# Tuning a minibinder against an adenine-specific DNA methylase

Target, an adenine-specific DNA methylase: MDMRRTWAMPNKNTFTIKPINDLLNKYISQEMTVIDPFANDSKWGTITNDLNPEFDTTHHMDALDFLKMIDSETADIVLYDPPYSVRQVSESYKGFGYEVTQEHTQASWRARHLDEIGRILKPDGIALCFGWNSNGVGKKRNMELVELLVVPHGGSKHDTLVTVEVKKAGDS

Starting minibinder, 66 residues: GDEELRRRVDAAEERIRQGRLSAYFQATVEAVKRKRAGEISQEVYNEVMLRLDETYKEQLAREAAQ

Folding the sequences together gives this model.
């Protein structure tokens, strides 16, 4: 497992931060099917989702519902960059007219996404998870951590952590 | 090109209407990849994505009524 730590300026467009952009270029090729359930204005995904209808994403729905409509073992890569805090989730859902419940603001909300991410990845498929911790999709979902990128921003800013995990090929 | 993608979407819609819902996701992936490769126009991309969404939603509604 490779581990790197590289300082960069914070940027609301996570995928434009230089060390993160380099990581995306390392793993993503143009022919891949790339799933992005929280895409914002990113162009990295093939099939993309964001609640904000102003973004040019394929879908504008709840992220769990989006992931559930995708067939098992069809994605080469999943980019998982959800809002990083309970406040960010609450503000996003309220901004689009959704009623925010305790269910939306708990770790179980992310866990349900991760279950679907584990399902939709092909064998040897790759998950890149972005956030303030290194939890990723997880070993219990048949993932192996192969790279960790830590991006400190300085001051009182949280570090951005990016996990790269590979789905283990299953034997029959 | 534009006409090849239209033919592929015609086939995907037929499969969707038969209840083969995976054809929806597969066809949307194909359309995105062709547009990114410059193989189809924006006009045809917008057309086929709308057609696929409508056909998919109609099929889901039909299945829910059964």
């Amino acid at each position: 497992m490779d581990m790197r730590r590289t300082w960069a300026m914070p940027n609301k467009n996570t995928f434009t931060i230089k060390p993160i952009n380099d990581l995306l270029n390392k793993y993503i090729s143009q022919e891949m099917t790339v799933i992005d359930p929280f895409a914002n204005d990113s162009k990295w995904g093939t099939i993309t989702n964001d609640l904000n209808p102003e973004f040019d994403t394929t879908h504008h729905m709840d992220a769990l519902d989006f992931l559930k409509m995708i067939d098992s073992e069809t994605a080469d890569i999943v980019l998982y960059d959800p809002p990083y805090s309970v406040r960010q989730v609450s503000e996003s859902y309220k901004g689009f007219g959704y009623e925010v419940t305790q269910e939306h603001t708990q770790a179980s909300w992310r866990a349900r996404h991760l279950d679907e991410i584990g399902r939709i990845l092909k064998p040897d498929g790759i998950a890149l998870c972005f956030g303030w911790n290194s939890n990723g999709v997880g070993k219990k979902r048949n993932m192996e951590l192969v790279e960790l990128l830590v991006v400190p921003h300085g001051g009182s800013k949280h570090d951005t952590l990016v996990t790269v995990e590979v789905k283990k090929a299953g034997d029959s | 090109g534009d006409e090849e993608l239209r033919r592929r979407v015609d086939a995907a819609e037929e499969r969707i209407r038969q209840g083969r819902l995976s054809a929806y996701f597969q066809a949307t992936v194909e359309a995105v990849k062709r547009k990114r490769a410059g193989e189809i126009s924006q006009e045809v991309y917008n057309e086929v994505m709308l057609r696929l969404d409508e056909t998919y939603k109609e099929q889901l509604a039909r299945e829910a009524a059964q």

The target site combines strand residues I35 and I47, helix residues D65 and M69, and loop residues including T33, G45, T46, H59, M61, I70, D71 and T74. Every structure and effect described here is computed rather than measured.

Each design mutates the running best, which changes only when a design improves on it. Mutations are always in the binder, on its second helix unless noted.

## The binder's second helix

How would binding shift with S22D/F25E, given that the starting binder has no reliable placement on the target?

Result: It would likely weaken. The more acidic variant has no reliable placement either, so contacts cannot explain the decline.

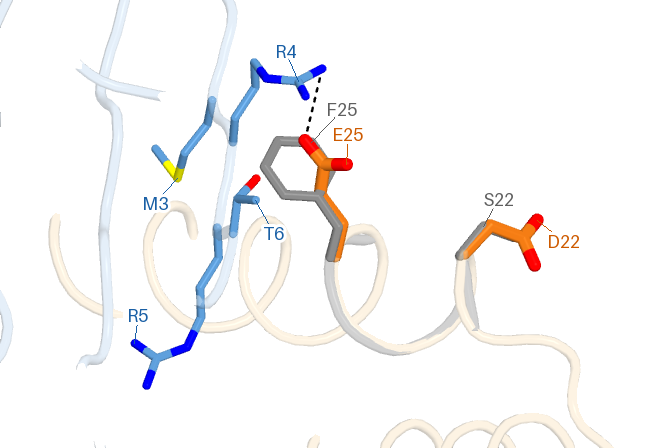
S22D/F25E near target M3, R4, R5 and T6, with the old binder laid onto the new pose, old side chains gray, new ones orange and target residues blue. Each close-up shows one of several predicted models, with close polar atoms joined by dashes; the description keeps to bonds found in a majority of the models.

Does K33T, at another position without dependable contacts, improve binding, or is it a liability?

Result: It's a predicted liability. The binder's placement remains uncertain. Threonine branches close to the backbone and may suit the helix less well than lysine.

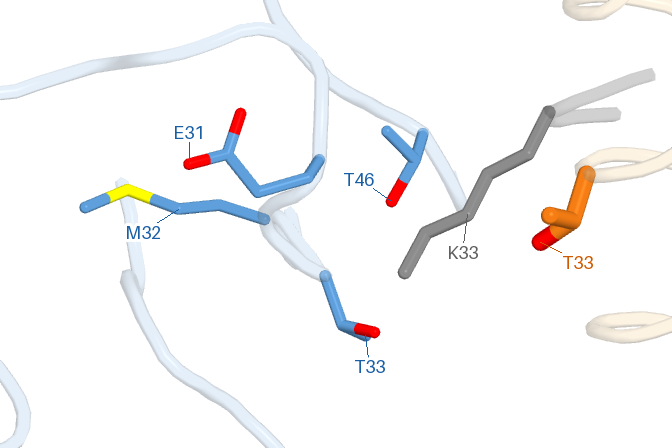
K33T with target E31, M32, T33 and T46.

In which direction does T28S/V29L shift affinity, starting from the same unplaced binder?

Result: Upward; affinity likely rises sharply, and this becomes the running best. The binder now docks convincingly, with L29 against target I47 and S28 grazing target I47, T58 and H59. Leucine may reach the hydrophobic surface better, and both mutations remove branching that helices disfavor, but neither can be credited separately.

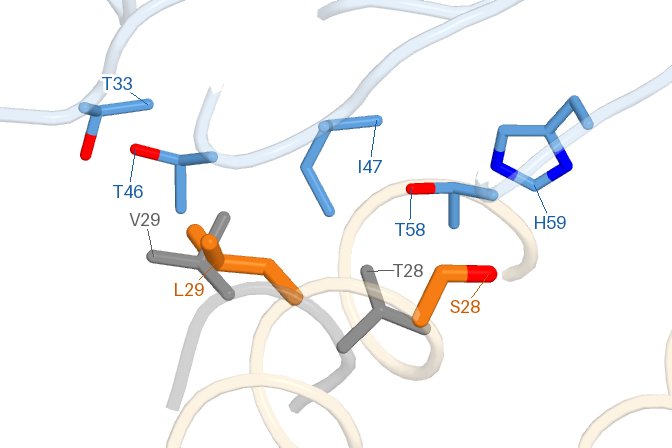
T28S/V29L with target T33, T46, I47, T58 and H59.

Binder S28 lightly contacts target I47, T58 and H59, while binder R36 hydrogen-bonds to the backbone of target G45. How would binding shift with S28Y/R36T?

Result: It would likely weaken greatly. The docking becomes uncertain. Tyrosine may crowd the interface, threonine may fall short of the target backbone, or both.

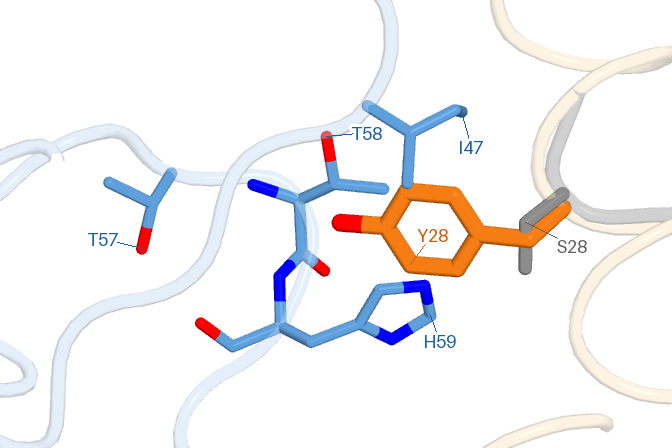
S28Y laid onto the earlier design's pose, with target I47, T57, T58 and H59.

## Around target H59, M69 and D71

Binder S22 hydrogen-bonds to target D71. Does S22M help binding or hurt it?

Result: It is predicted to hurt badly. No clear binding mode remains. Methionine lacks serine's hydroxyl and may be too large for this spot.

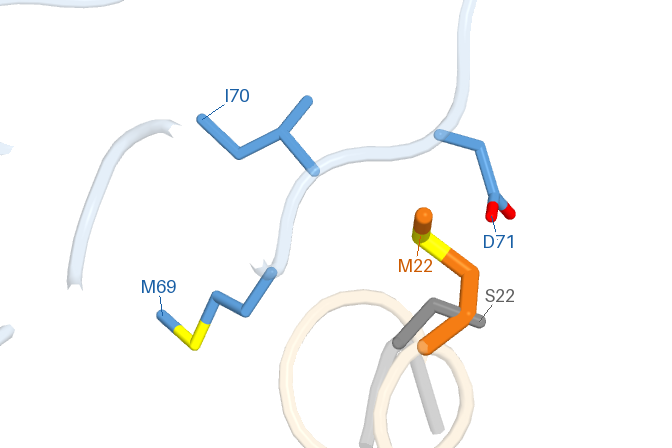
S22M laid onto the earlier pose, with target M69, I70 and D71.

Binder Y24 hydrogen-bonds to target H59 and rests against it and M69, while binder S28 makes only glancing contacts. Which way does Y24L/S28Q move affinity?

Result: Downward; affinity likely drops steeply. L24 keeps the packing, Q28 bonds to target H59, and binder V32 gains contact with target T46. However, binder S22 loses its bond to target D71, and binder F25 loses its packing against target M69 and T74. The helix may settle differently, giving up more than it gains.

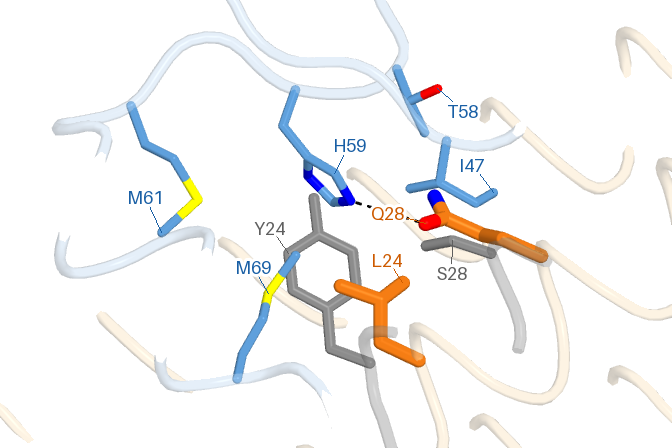
Y24L/S28Q with target I47, T58, H59, M61 and M69.

Binder Q26 hydrogen-bonds to target D71. How would binding respond to Q26N?

Result: It would probably strengthen, and N26 joins the running best. The bond to target D71 persists. Asparagine carries the same amide on a shorter side chain, so it may sacrifice less flexibility in making that bond.

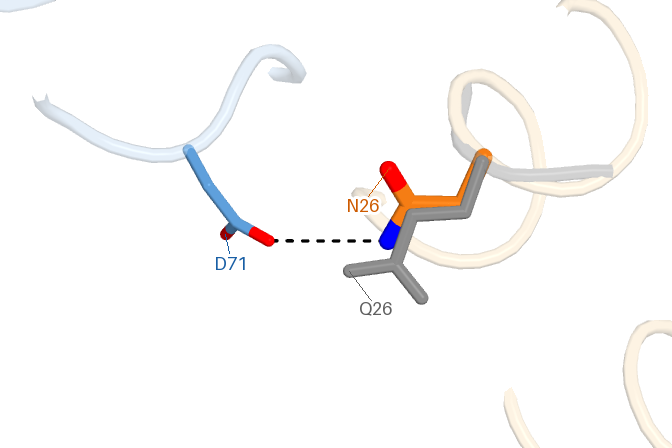
Q26N with target D71.

Binder L21 only brushes target M69. Is L21F an improvement or a liability?

Result: It improves predicted binding, and F21 is carried forward. The ring also makes only marginal contact with target M69, so the contacts leave the gain unexplained.

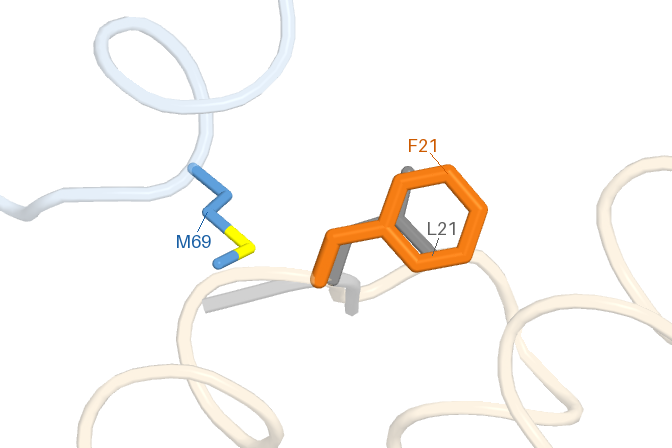
L21F with target M69.

In the running best, S22 now just grazes target M69 and D71. Where does S22E take affinity?

Result: Downward; a large drop is expected. E22 makes the same faint contacts. Its negative charge may repel target D71, although the methionine result suggests that size also matters.

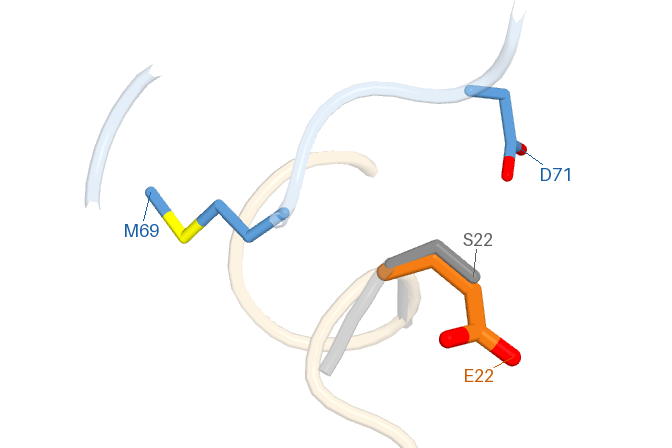
S22E with target M69 and D71.

## Target M61 and the surface around I47

Binder Y56, on the third helix, lies against target M61. How would binding shift with Y56V?

Result: It would likely weaken substantially. V56 contacts target M61 and M69, but binder F25 loses its packing against M69, and binder N26 loses its bond to target D71. The smaller residue may let the binder shift at the second helix's expense.

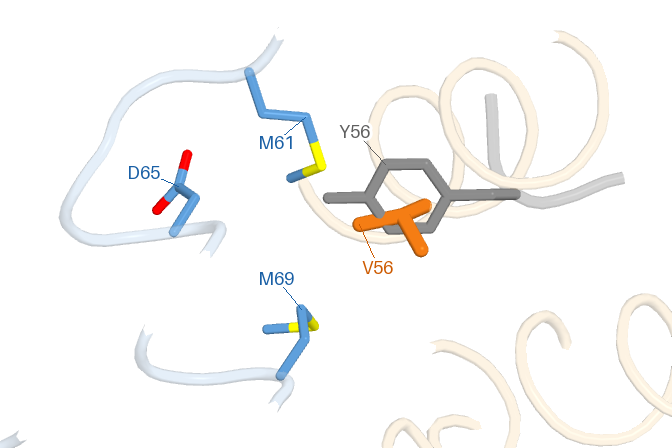
Y56V with target M61, D65 and M69.

Binder F25 nestles among target I35, I47, M69, I70 and T74, and binder S22 skims target M69 and D71. Does S22D/F25E help or hurt in this setting?

Result: It's a severe predicted liability. The binder has no dependable placement. Burying glutamate in a mostly hydrophobic patch is probably costly, and aspartate may repel target D71, but their effects cannot be separated here.

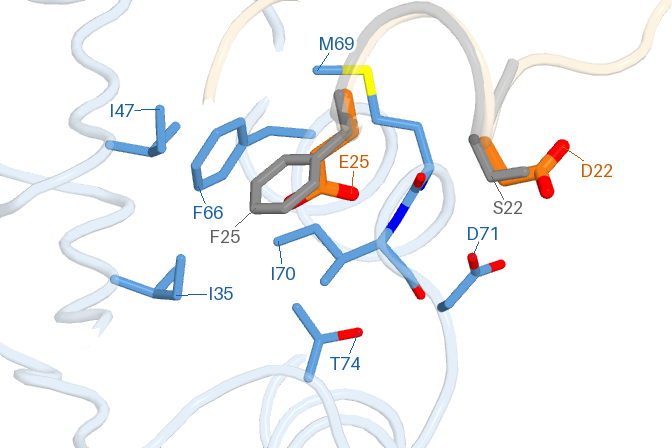
S22D/F25E laid onto the earlier pose, with target I35, I47, F66, M69, I70, D71 and T74.

In which direction does affinity move when Y56K replaces the ring resting on target M61?

Result: Downward; affinity likely falls a long way. K56 hardly reaches M61. Binder F25 trades target T74 for F66, and binder S28 gains a hydrogen bond to target H59. Taken with the valine result, this suggests that a broad aromatic face against methionine helps seat the binder.

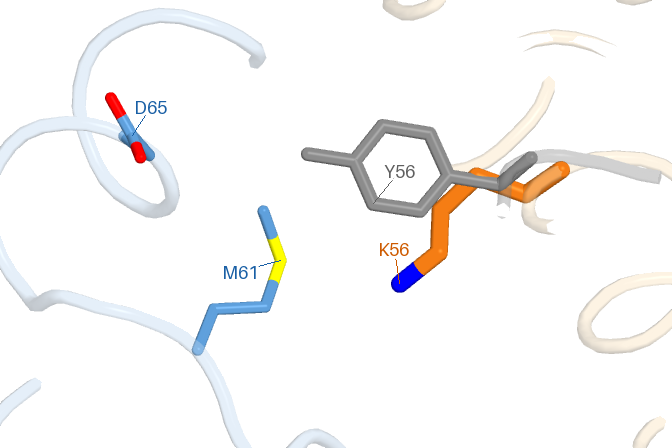
Y56K with target M61 and D65.

Binder F21 brushes target M69, and binder L29 sits against target T33 and I47. What would F21N/L29E do to binding?

Result: It would probably weaken it greatly. No convincing docking remains. Both mutations replace hydrophobic side chains with polar ones. A charge beside target I47 is a plausible cost, though losing the ring at 21 may also contribute.

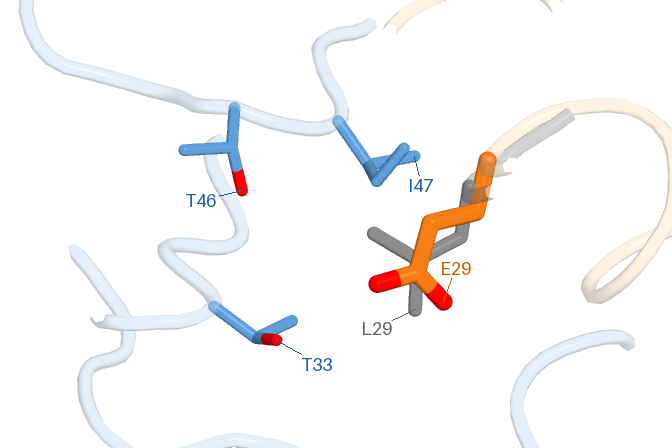
L29E with target T33, T46 and I47.

Binder F25 occupies the patch around target I35, I47 and I70, while binder R36 bonds to the target's G45 backbone and leans on its T46. Does F25V/R36L improve binding or impair it?

Result: It is expected to impair binding severely. The placement becomes unreliable. Valine probably fills the patch poorly, and leucine's side chain cannot donate a hydrogen bond; either could account for the loss.

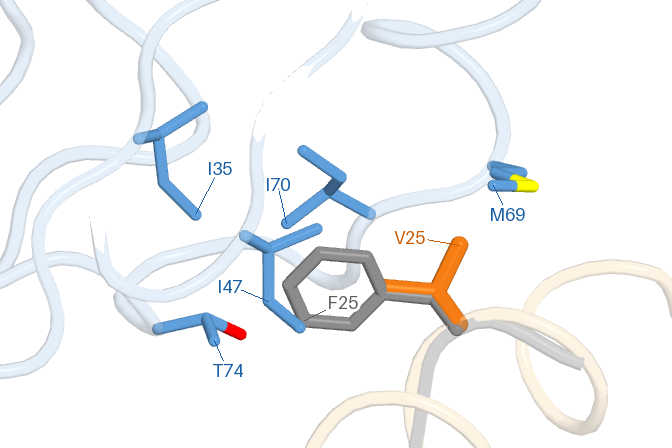
F25V laid onto the earlier pose, with target I35, I47, M69, I70 and T74.

## The polar borders of the site

Which way does affinity shift with S22L, where serine lightly touches target M69 and D71?

Result: Downward; predicted affinity drops sharply. The binder lacks a clear position. Methionine, glutamate and leucine differ in chemistry but are all larger than serine, which suggests limited room here.

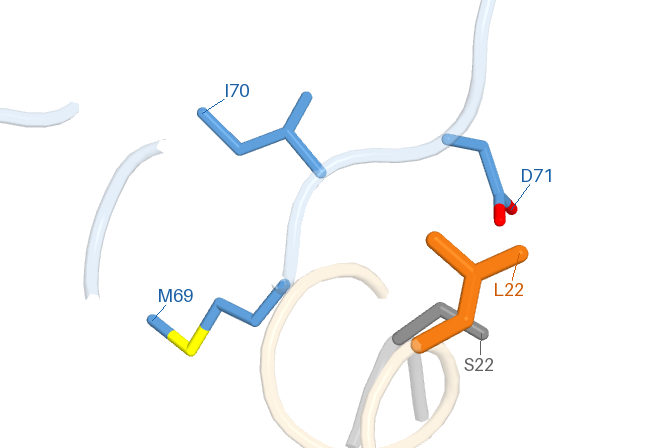
S22L laid onto the earlier pose, with target M69, I70 and D71.

Binder K33 makes scant contact with target T33. How would binding change with K33G?

Result: It would likely become much weaker. The docking turns uncertain, which so slight a contact hardly explains. Glycine, like the threonine tried earlier, favors helices less than lysine does, so this position may support the binder's own structure.

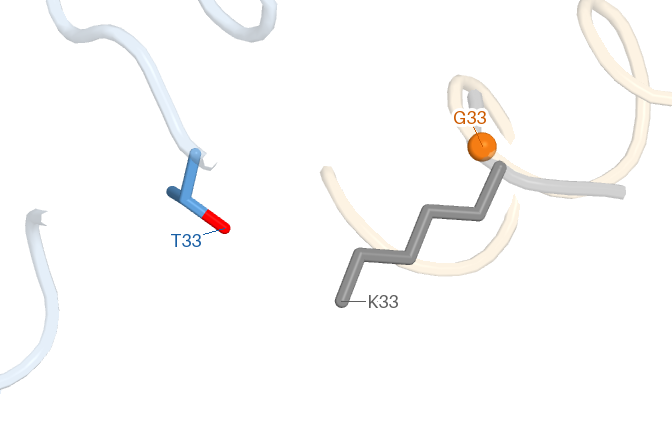
K33G laid onto the earlier pose, with target T33.

Binder Y24 lies against target H59 and M69 and hydrogen-bonds to the former. Is Y24H an asset or a liability?

Result: It's a major predicted liability. H24 still packs against both residues, but the hydrogen bond is gone. The smaller ring probably cannot match the reach of tyrosine's hydroxyl.

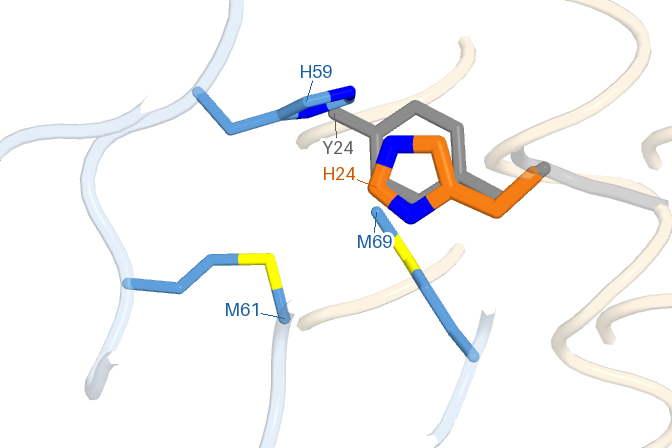
Y24H with target H59, M61 and M69.

Y24I/V32Y replaces that same tyrosine along with binder V32, which rests on target T46 and I47. In which direction does affinity go?

Result: Downward; affinity likely drops steeply. I24 keeps only target M69, and Y32 only target T46. Binder S28 gains a bond to target H59, while binder R36 switches from the backbone of target G45 to that of Q30. Lost bulk at one position and added bulk at the other may displace the helix.

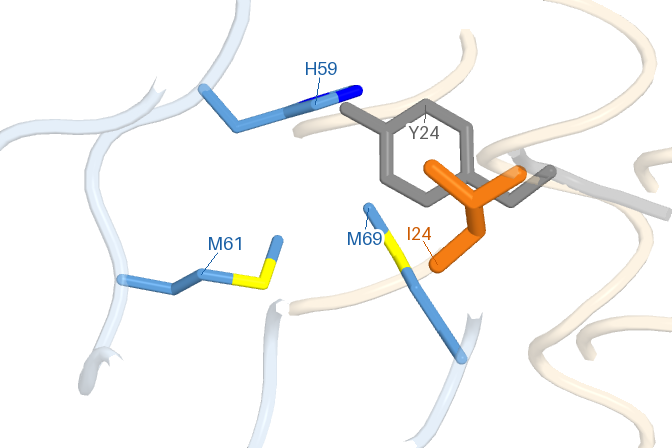
Y24I with target H59, M61 and M69.

Binder N26 hydrogen-bonds to target D71. How would binding shift with N26V?

Result: It would likely weaken. V26 makes no consistent contact with the target. Unlike glutamine and asparagine, valine has no side-chain donor for D71, which probably explains the decline.

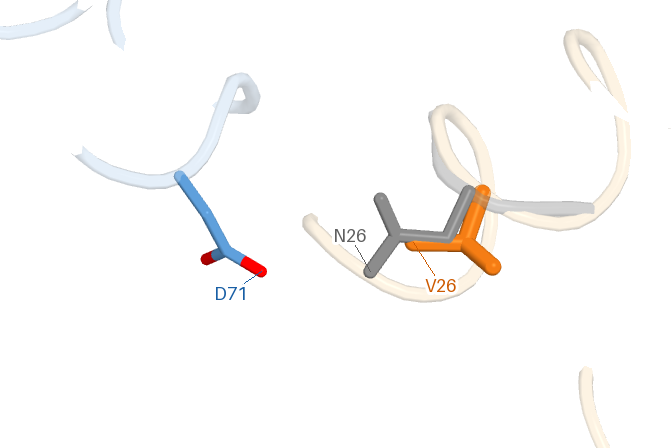
N26V with target D71.

## The whole interface

The overall best design carries L21F/Q26N/T28S/V29L. Its interface is confidently modelled, and it is predicted to bind far better than the starting binder.

Its sequence: GDEELRRRVDAAEERIRQGRFSAYFNASLEAVKRKRAGEISQEVYNEVMLRLDETYKEQLAREAAQ

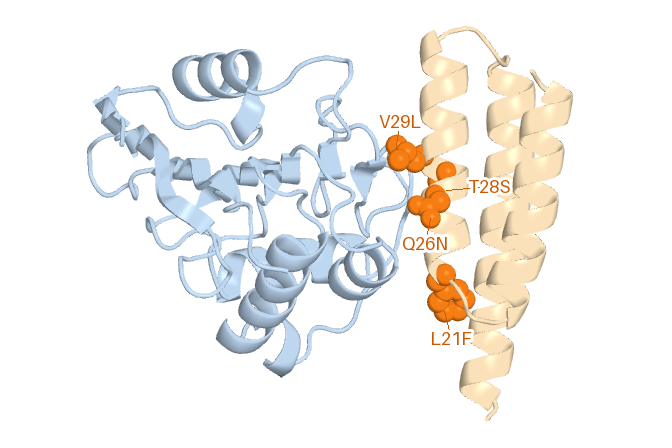
The final complex, with the target pale blue, the binder pale orange and the side chains that differ from the start as orange spheres.

What does this target want from a binder? The predictions favor a helix with a hydrophobic center and hydrogen bonds around it. Binder F25 sets a large ring among target I35, I47, M69, I70 and T74, while the aliphatic L29 and V32 cover target I47 and nearby threonines. These three positions change only in paired mutations, so their individual roles are inferred mainly from contacts.

Around that center, the predictions favor tyrosine at binder position 24 for target H59, a short amide at 26 for target D71, and arginine at 36 for the target's G45 backbone, though R36 is never varied alone. Y56 adds an aromatic contact with target M61 from the third helix, and phenylalanine is preferred to leucine at 21 for reasons that remain unclear.

The computed results argue against larger or acidic residues at 22, replacing either tyrosine, and poor helix formers at 33. Paired mutations also caution against bulk at 28 or 32 and negative charge at 25 or 29. Even a position that scarcely meets the target can matter, and a new contact can come at the cost of others.